A nanobody against an Actinoplanes ECF sigma factor

The target is an RNA polymerase sigma-70 factor of the ECF subfamily, from Actinoplanes.

Target sequence: MNGLLDPPPEDRAPVAAPARTGADTFADFYRREIGGLVNFLVWMGADLADATDLAQETMIDAYRGWSGITFPRAWARRVASRKFVRRVTAAESAAELDADSPLLPVHHDTAEWEFQDEVIQLLRTLPWRQRQVMAWTLDGYRPIEIAEELRISPEAVRGNLRLARLALAAHIRAPGEGPQ

Starting nanobody, numbered sequentially along the chain, as is the target: EVQLVESGGGLVQPGGSLRLSCAASGFDIDFLIMAWFRQAPGKEREGVSGIFNLNGRTYYADSVKGRFTISSDNAKNTVYLQMNSLRPEDTAVYYCARLRFPLRSSFDSYDAAYWGKGTLVTVSS

In silico complex, binder last:
Amino acid sequence: MNGLLDPPPEDRAPVAAPARTGADTFADFYRREIGGLVNFLVWMGADLADATDLAQETMIDAYRGWSGITFPRAWARRVASRKFVRRVTAAESAAELDADSPLLPVHHDTAEWEFQDEVIQLLRTLPWRQRQVMAWTLDGYRPIEIAEELRISPEAVRGNLRLARLALAAHIRAPGEGPQ
Amino acid sequence: EVQLVESGGGLVQPGGSLRLSCAASGFDIDFLIMAWFRQAPGKEREGVSGIFNLNGRTYYADSVKGRFTISSDNAKNTVYLQMNSLRPEDTAVYYCARLRFPLRSSFDSYDAAYWGKGTLVTVSS
């Protein structure tokens, strides 16, 4: 339960610009973050139906505990990813039932969807730990923050980042010219 | 420590050109989304251009499309903004940023995870 109610350490970004308006209410947070949370879960490997369900469950938990959550964006990703792992370990029967669900992407912006699909395809080429580390990295987190979220050493995060970068670079470059 | 350091700002006449640089340290840019924002006096900070270094895809605000070009040199861990045909309304402090993903068809300051300190560009006749 520790990670569900305790947000990660405060981000020490080298920010010279003024702070942006934060999510002061749960309603503002939900509107701004629900789509990104679904996408984060899809990057981790959830199908869209599971990602949608897990994101909604996570937002219900965030609503119930709103006053006690200092960094709700990071908190929601941690909670949702734990729910995803739990769902996957129990999911054999559920996946067949969800296969009948007519859940489709709710986004109709074709350019945005095509861009996200490209990233999803690239991430699916990675082994699980590398995909986890990359999903958090693309979401803006530093290695030390990712280490806290995943409960692994910062050295393990950096190692997985190095391997992920090599694999992704090879995927983009022309055949026979990729990195060794 | 993560740092983004912009340079290349200055005073230039309308129609002139400037090239901004953003040197990143503490992380590699070679597969991340990097962007330029600007803030004119009395206005909110707005997105100008972005690049996803992994696949080279770029984004430009309508107001700068065709005049500005974003690029990167991954070996130098540096992002550039080539600004041509400058106008007085381009006067602003320009900021380099590392963005959170996913990138929408447009982006705002909330999408930025890390900011540089900015470099002033003044376009004056």

All structures and binding effects described here are computed, not measured.

The first step applies N55T and S105R to the nanobody, and contact with the target is predicted to weaken sharply. In CDR2, N55 hydrogen bonds to target E118, while S105 in CDR3 has no lasting partner. The shorter threonine may lose that bond, but the variant cannot be placed reliably and neither mutation can be singled out. The starting design remains the incumbent.

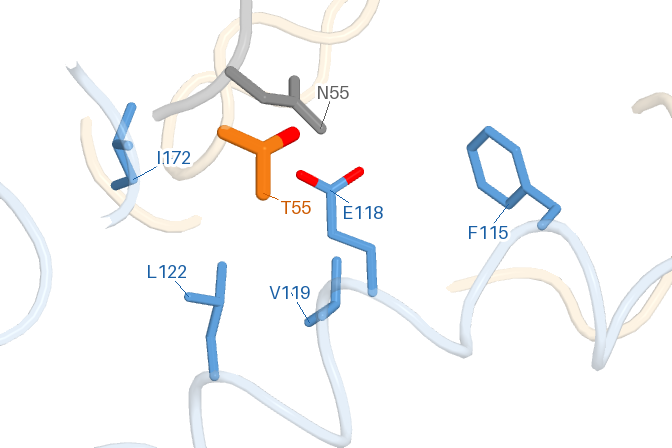
N55T beside target F115, E118, V119, L122 and I172, with the old side chain gray, the new one orange and target residues blue. Throughout, dashed lines are the polar contacts of just the one model drawn; the description keeps to bonds found in a majority of the models.

With F31Q, L99R and S105T in place, modelled engagement is far worse than the incumbent's. F31 in CDR1 rests against target M134 and R165; in CDR3, L99 grazes target L138 and S105 is free. No dependable complex emerges. Trading hydrophobic side chains for a polar and a charged one plausibly suits the target's methionine and leucine poorly.

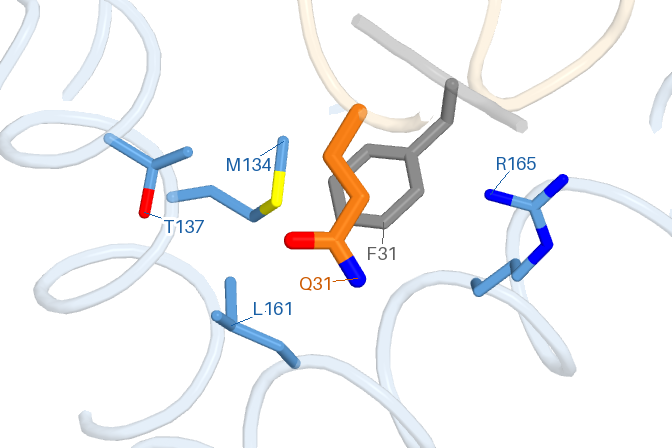
F31Q with target M134, T137, L161 and R165.

Should the binder carry F52L, R104K and S109G, its affinity is expected to fall. F52 in CDR2 lies against target F115 and V119, whereas in CDR3, R104 only brushes target E112 and S109 makes no steady contact. Leucine may cover the hydrophobic patch less fully, and glycine may loosen the loop, though the variant's placement is too uncertain to tell.

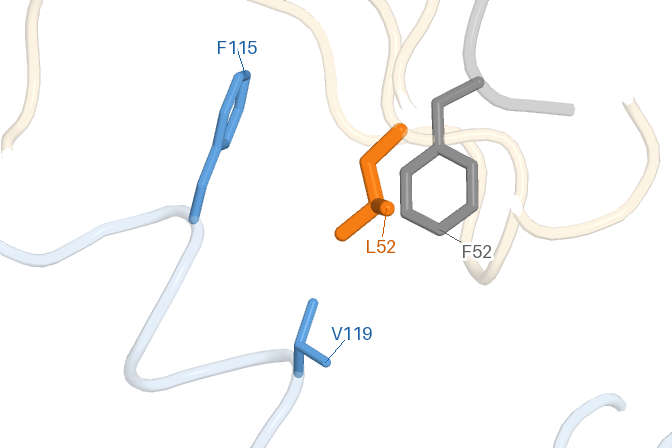
F52L with target F115 and V119.

The P102I, S109Y variant is predicted to bind much less tightly than the incumbent. Both positions are in CDR3, where P102 lightly touches target N39 and Q116 and S109 has no regular partner. Such sparse contacts do not explain the loss, and the new ones cannot be assigned. Proline's restraint on the backbone may help shape the loop.

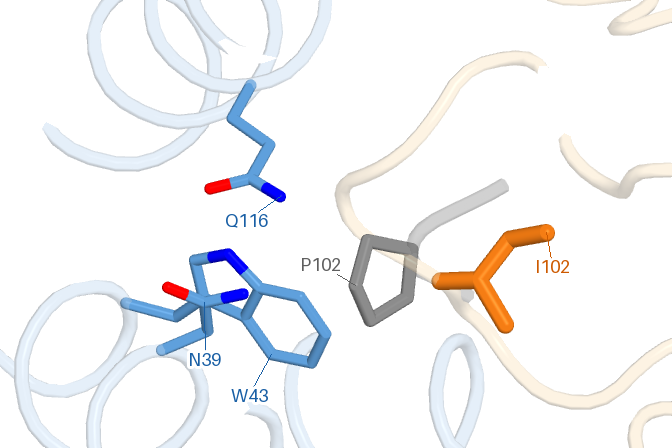
P102I laid onto the earlier design's pose, with target N39, W43 and Q116.

When D30Q and F101L are applied, modelled contact with the target weakens greatly. D30 in CDR1 sits against target R165, so glutamine removes a negative charge beside a positive one. F101 in CDR3 nestles among target W43, F115, V119 and L138, and its backbone hydrogen bonds to that of L138. The variant finds no convincing position, leaving open which mutation does the damage.

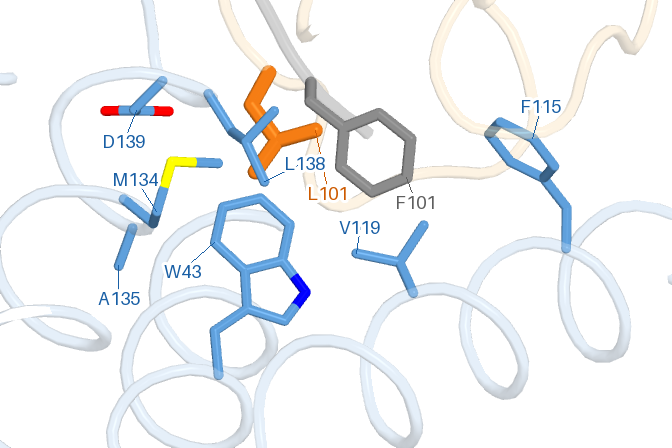
F101L laid onto the earlier design's pose, with target W43, F115, V119, M134, A135, L138 and D139.

With F31S, S105R and Y110W, the target is predicted to be engaged far worse than by the incumbent. Serine removes the ring that meets target M134 and R165. Y110 in CDR3 leans on target R32 and E33 and hydrogen bonds to E33, and tryptophan lacks its hydroxyl. Either change could be costly, while S105 has no contact to lose, but there is no trustworthy complex to inspect.

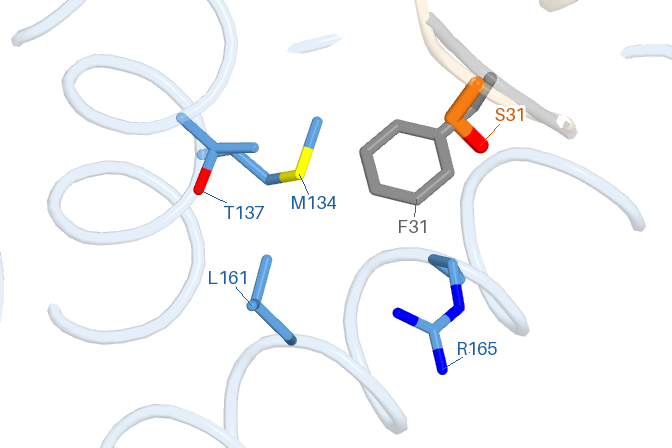
F31S laid onto the earlier design's pose, with target M134, T137, L161 and R165.

Should the binder carry R100W and Y114H, both in CDR3, its computed affinity drops steeply. R100 touches target D139 and R73, and Y114 rests on target R142. Removing the like-charge pairing with R73 looks attractive, but it also takes a positive charge away from D139 and introduces a rigid, bulky ring. That cost is conjecture, since the variant has no reliable placement and histidine may contribute.

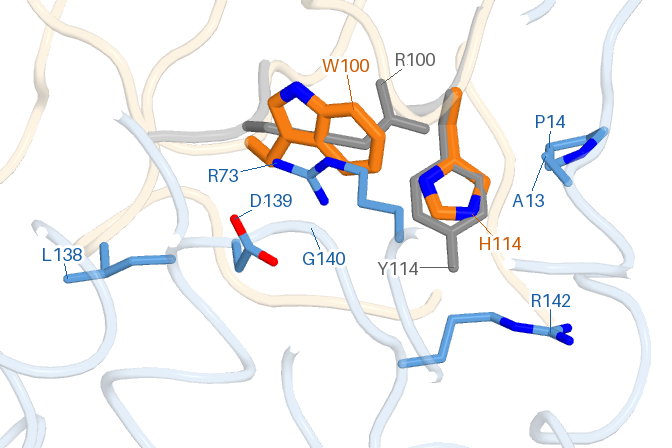
R100W and Y114H laid onto the earlier design's pose, with target residues including R73, D139 and R142.

The F31M, L103R, S105R variant is predicted to bind more tightly than the incumbent, and replaces it. The pose shifts, with M31 keeping the packing against target M134 and R165, as a flexible hydrophobic chain readily can. In CDR3, L103 only grazes target E112, whereas R103 lies against target G36. R105 reaches target F115, which serine does not. The added CDR3 contact may account for the gain, though the mutations are not separated.

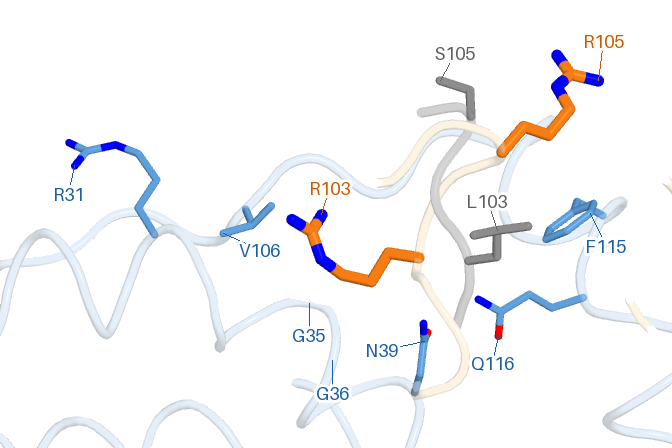
L103R and S105R, the old binder laid onto the new pose, with target residues including G35, G36, N39, F115 and Q116.

When D30E and F101K are applied to this new incumbent, binding is expected to weaken severely. Here D30 forms a salt bridge with target R165, and F101 is surrounded by target W43, F115, Q116, V119 and L138. Glutamate preserves the charge, so burying lysine in a largely nonpolar site is the likelier problem, although no credible complex confirms it.

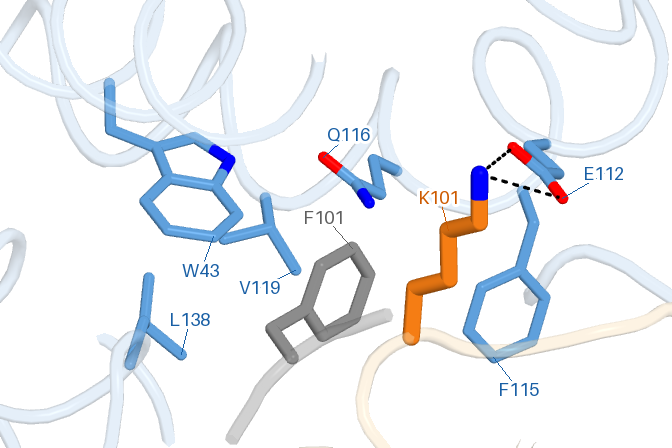
F101K with target W43, E112, F115, Q116, V119 and L138.

With N55T and R105E in place, predicted engagement is better than the incumbent's, and both are carried forward. T55 packs against target E118 instead of hydrogen bonding to it, and E105 keeps the contact with target F115. As the pose shifts, binder R103 gains a salt bridge to target E112 and binder R104 one to target D109, while binder A113 leaves target G140. Reversing the charge at 105 may help the neighbouring arginines settle against these acids. N55T also features in the first step's loss, so its effect may depend on its company.

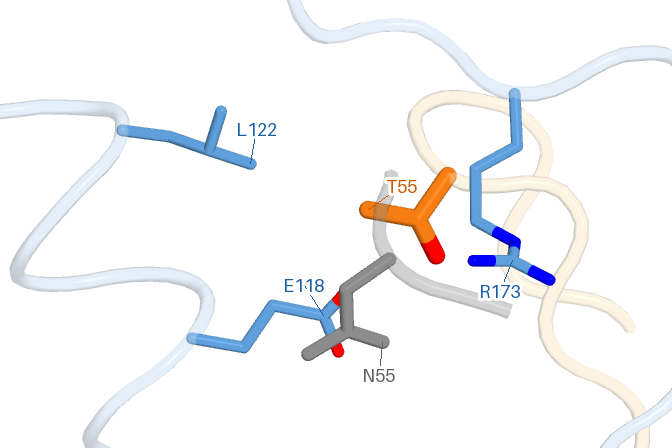
N55T with target E118, L122 and R173.

Should the binder carry M31A and the reversion T55N, its affinity is predicted to fall a long way. M31 now fits against target M134, L161 and R165, a surface that alanine is probably too short to cover. Asparagine replaces the threonine lying against target E118, but the variant cannot be positioned well enough to say whether the old hydrogen bond returns. The incumbent keeps M31 and T55.

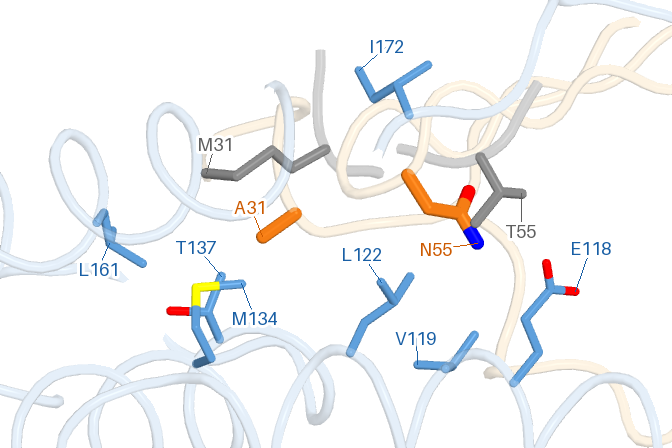
M31A and T55N with target residues including E118, L122, M134, T137 and L161.

The L32V, F101L variant is computed to bind more tightly and becomes the incumbent. V32 in CDR1 skims target T137, as leucine does. L101 retains the packing with target W43, F115, V119 and L138 and the backbone bond to L138, giving up Q116. In the shifted pose, binder R57 meets target F115 as binder E105 leaves it, binder R104 reaches target E112, and binder Y114 hydrogen bonds to the backbone of target G140. Position 101 evidently need not be aromatic, so the earlier loss with F101L may reflect D30Q or the different background.

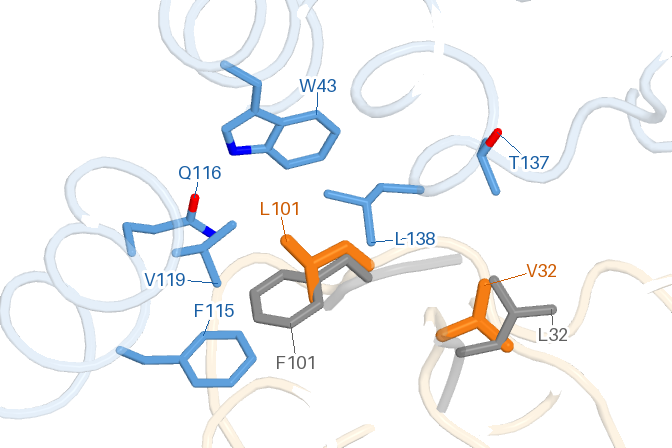
F101L and L32V with target W43, F115, Q116, V119, T137 and L138.

When F52L and Y110K are applied, predicted contact with the target weakens markedly. F52 covers target F115, V119 and L138, but leucine only just reaches V119. Lysine keeps neither Y110's packing against target R32 nor its hydrogen bond to target E33. The pose moves, binder L101 loses its packing with target L138, and new contacts such as binder Y59 on target F115 apparently fail to compensate. Both steps containing F52L suggest that the ring matters, though neither isolates it.

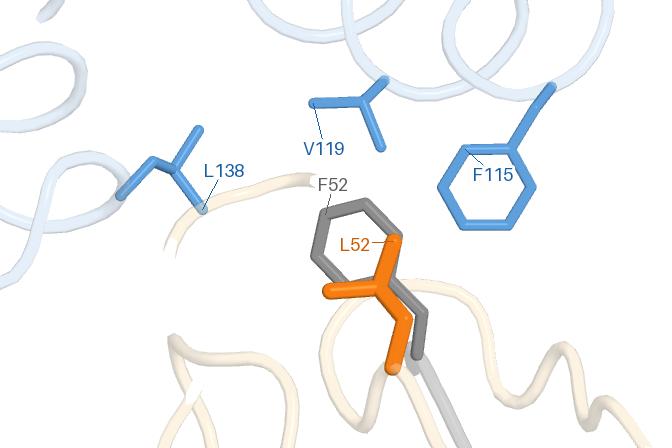
F52L with target F115, V119 and L138.

With D30E and R103L in place, modelled engagement is far poorer than the incumbent's. E30 keeps the salt bridge to target R165 but loses aspartate's contact with target I172. L103 lies against target G35, G36, N39 and E112, yet lacks arginine's salt bridge to E112 and the bond from its backbone to target Q116. Broader nonpolar contact seems a poor exchange for these polar links, although D30E may share the cost.

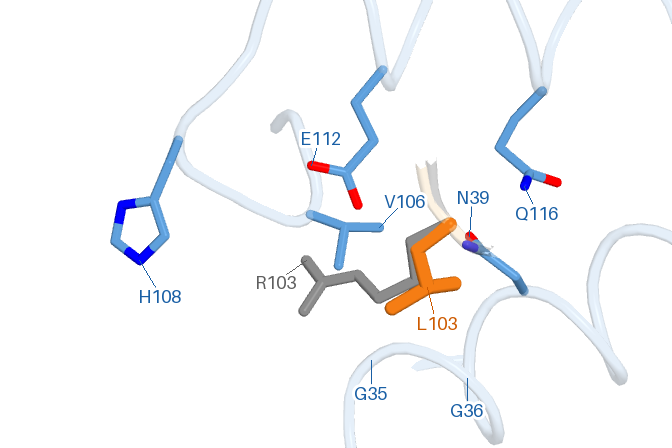
R103L with target G35, G36, N39, V106, H108, E112 and Q116.

Should the binder carry G56A and R100W, its affinity is expected to fall sharply. G56 in CDR2 has no stable target contact, though a methyl group could strain the loop. R100, still near target R73, hydrogen bonds to the backbone of target A16 and touches target D139. As before, a variant containing R100W has no well-defined placement, hinting that arginine's contacts outweigh the nearby repulsion.

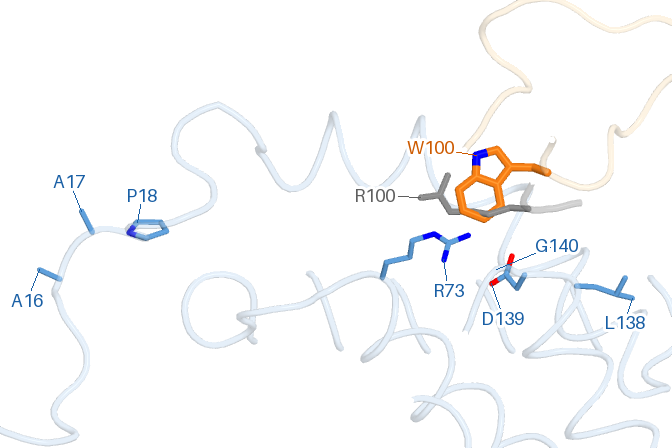
R100W with target A16, A17, P18, R73, L138, D139 and G140.

The I51R, P102V variant is predicted to bind far less tightly than the incumbent. I51 in CDR2 makes no steady target contact, and a charge there could disturb the nanobody's own packing. P102 now rests on target F115, with its backbone hydrogen bonded to target Q116. Valine may not hold that geometry, but the variant's binding mode is unresolved.

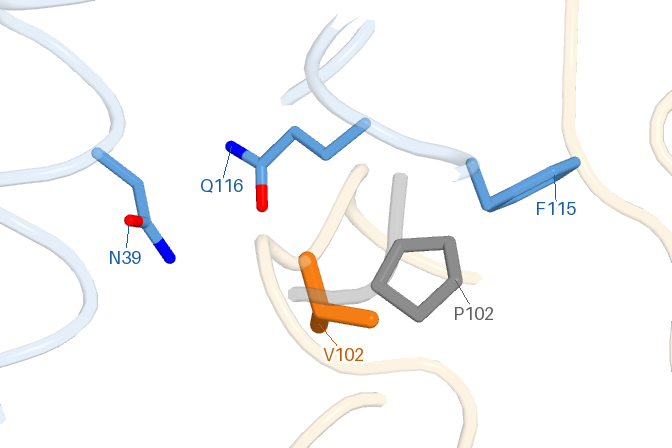
P102V with target N39, F115 and Q116.

When I51L and L101W are applied, contact with the target is predicted to weaken. L51 picks up target P175. W101 keeps the backbone bond to target L138 and stays against target W43, F115 and V119, but its packing moves from L138 to target W113. The shifted pose adds a salt bridge from binder R57 to target E114, while binder P102 loses its bond to target Q116 and binder R103 its packing with target G35 and E112. The larger ring seems to fit at its neighbours' expense.

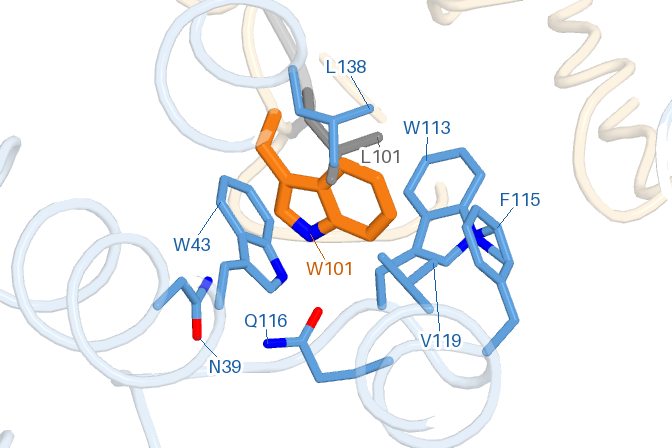
L101W with target N39, W43, W113, F115, Q116, V119 and L138.

The best design is therefore the incumbent established by L32V and F101L. It differs from the start by F31M, L32V, N55T, F101L, L103R and S105E, and is predicted to bind far better, with a confidently modelled interface.

Final sequence: EVQLVESGGGLVQPGGSLRLSCAASGFDIDMVIMAWFRQAPGKEREGVSGIFNLTGRTYYADSVKGRFTISSDNAKNTVYLQMNSLRPEDTAVYYCARLRLPRRESFDSYDAAYWGKGTLVTVSS

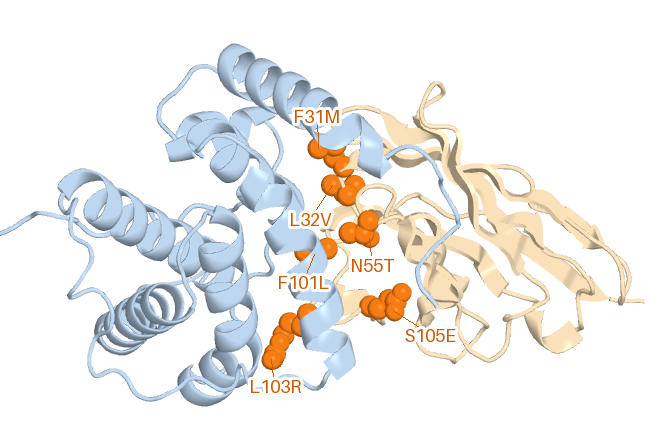
The whole final complex, target pale blue and binder pale orange, with side chains that differ from the start as orange spheres.

The predictions favor a binder that covers the hydrophobic patch formed by target W43, F115, V119 and L138. That means phenylalanine at binder position 52 and a nonpolar side chain at 101, leucine in the best design, with its backbone bonded to target L138 and proline following at 102. Nearby, binder L54 covers target L122 and L168, and a sizeable hydrophobic residue at 31 meets target M134 and R165.

Around this core they favor complementary charges: binder D28 and D30 against target R165, and binder R57, R103 and R104 against target E118, E112 and D109, respectively. Binder Y110 hydrogen bonds to target E33, while binder R98, R100 and Y114 bond to the target's backbone. The binder's T55 and E105 help as a pair, perhaps by adjusting the pose.

They disfavor variants with lysine or tryptophan at 101, tryptophan at 100, leucine at 52, or a small or polar residue at 31, as well as those replacing binder D30, P102, R103 or Y110. Every step changes several residues together, so these preferences are inferred from combinations, and a mutation that loses in one setting can belong to a gain in another.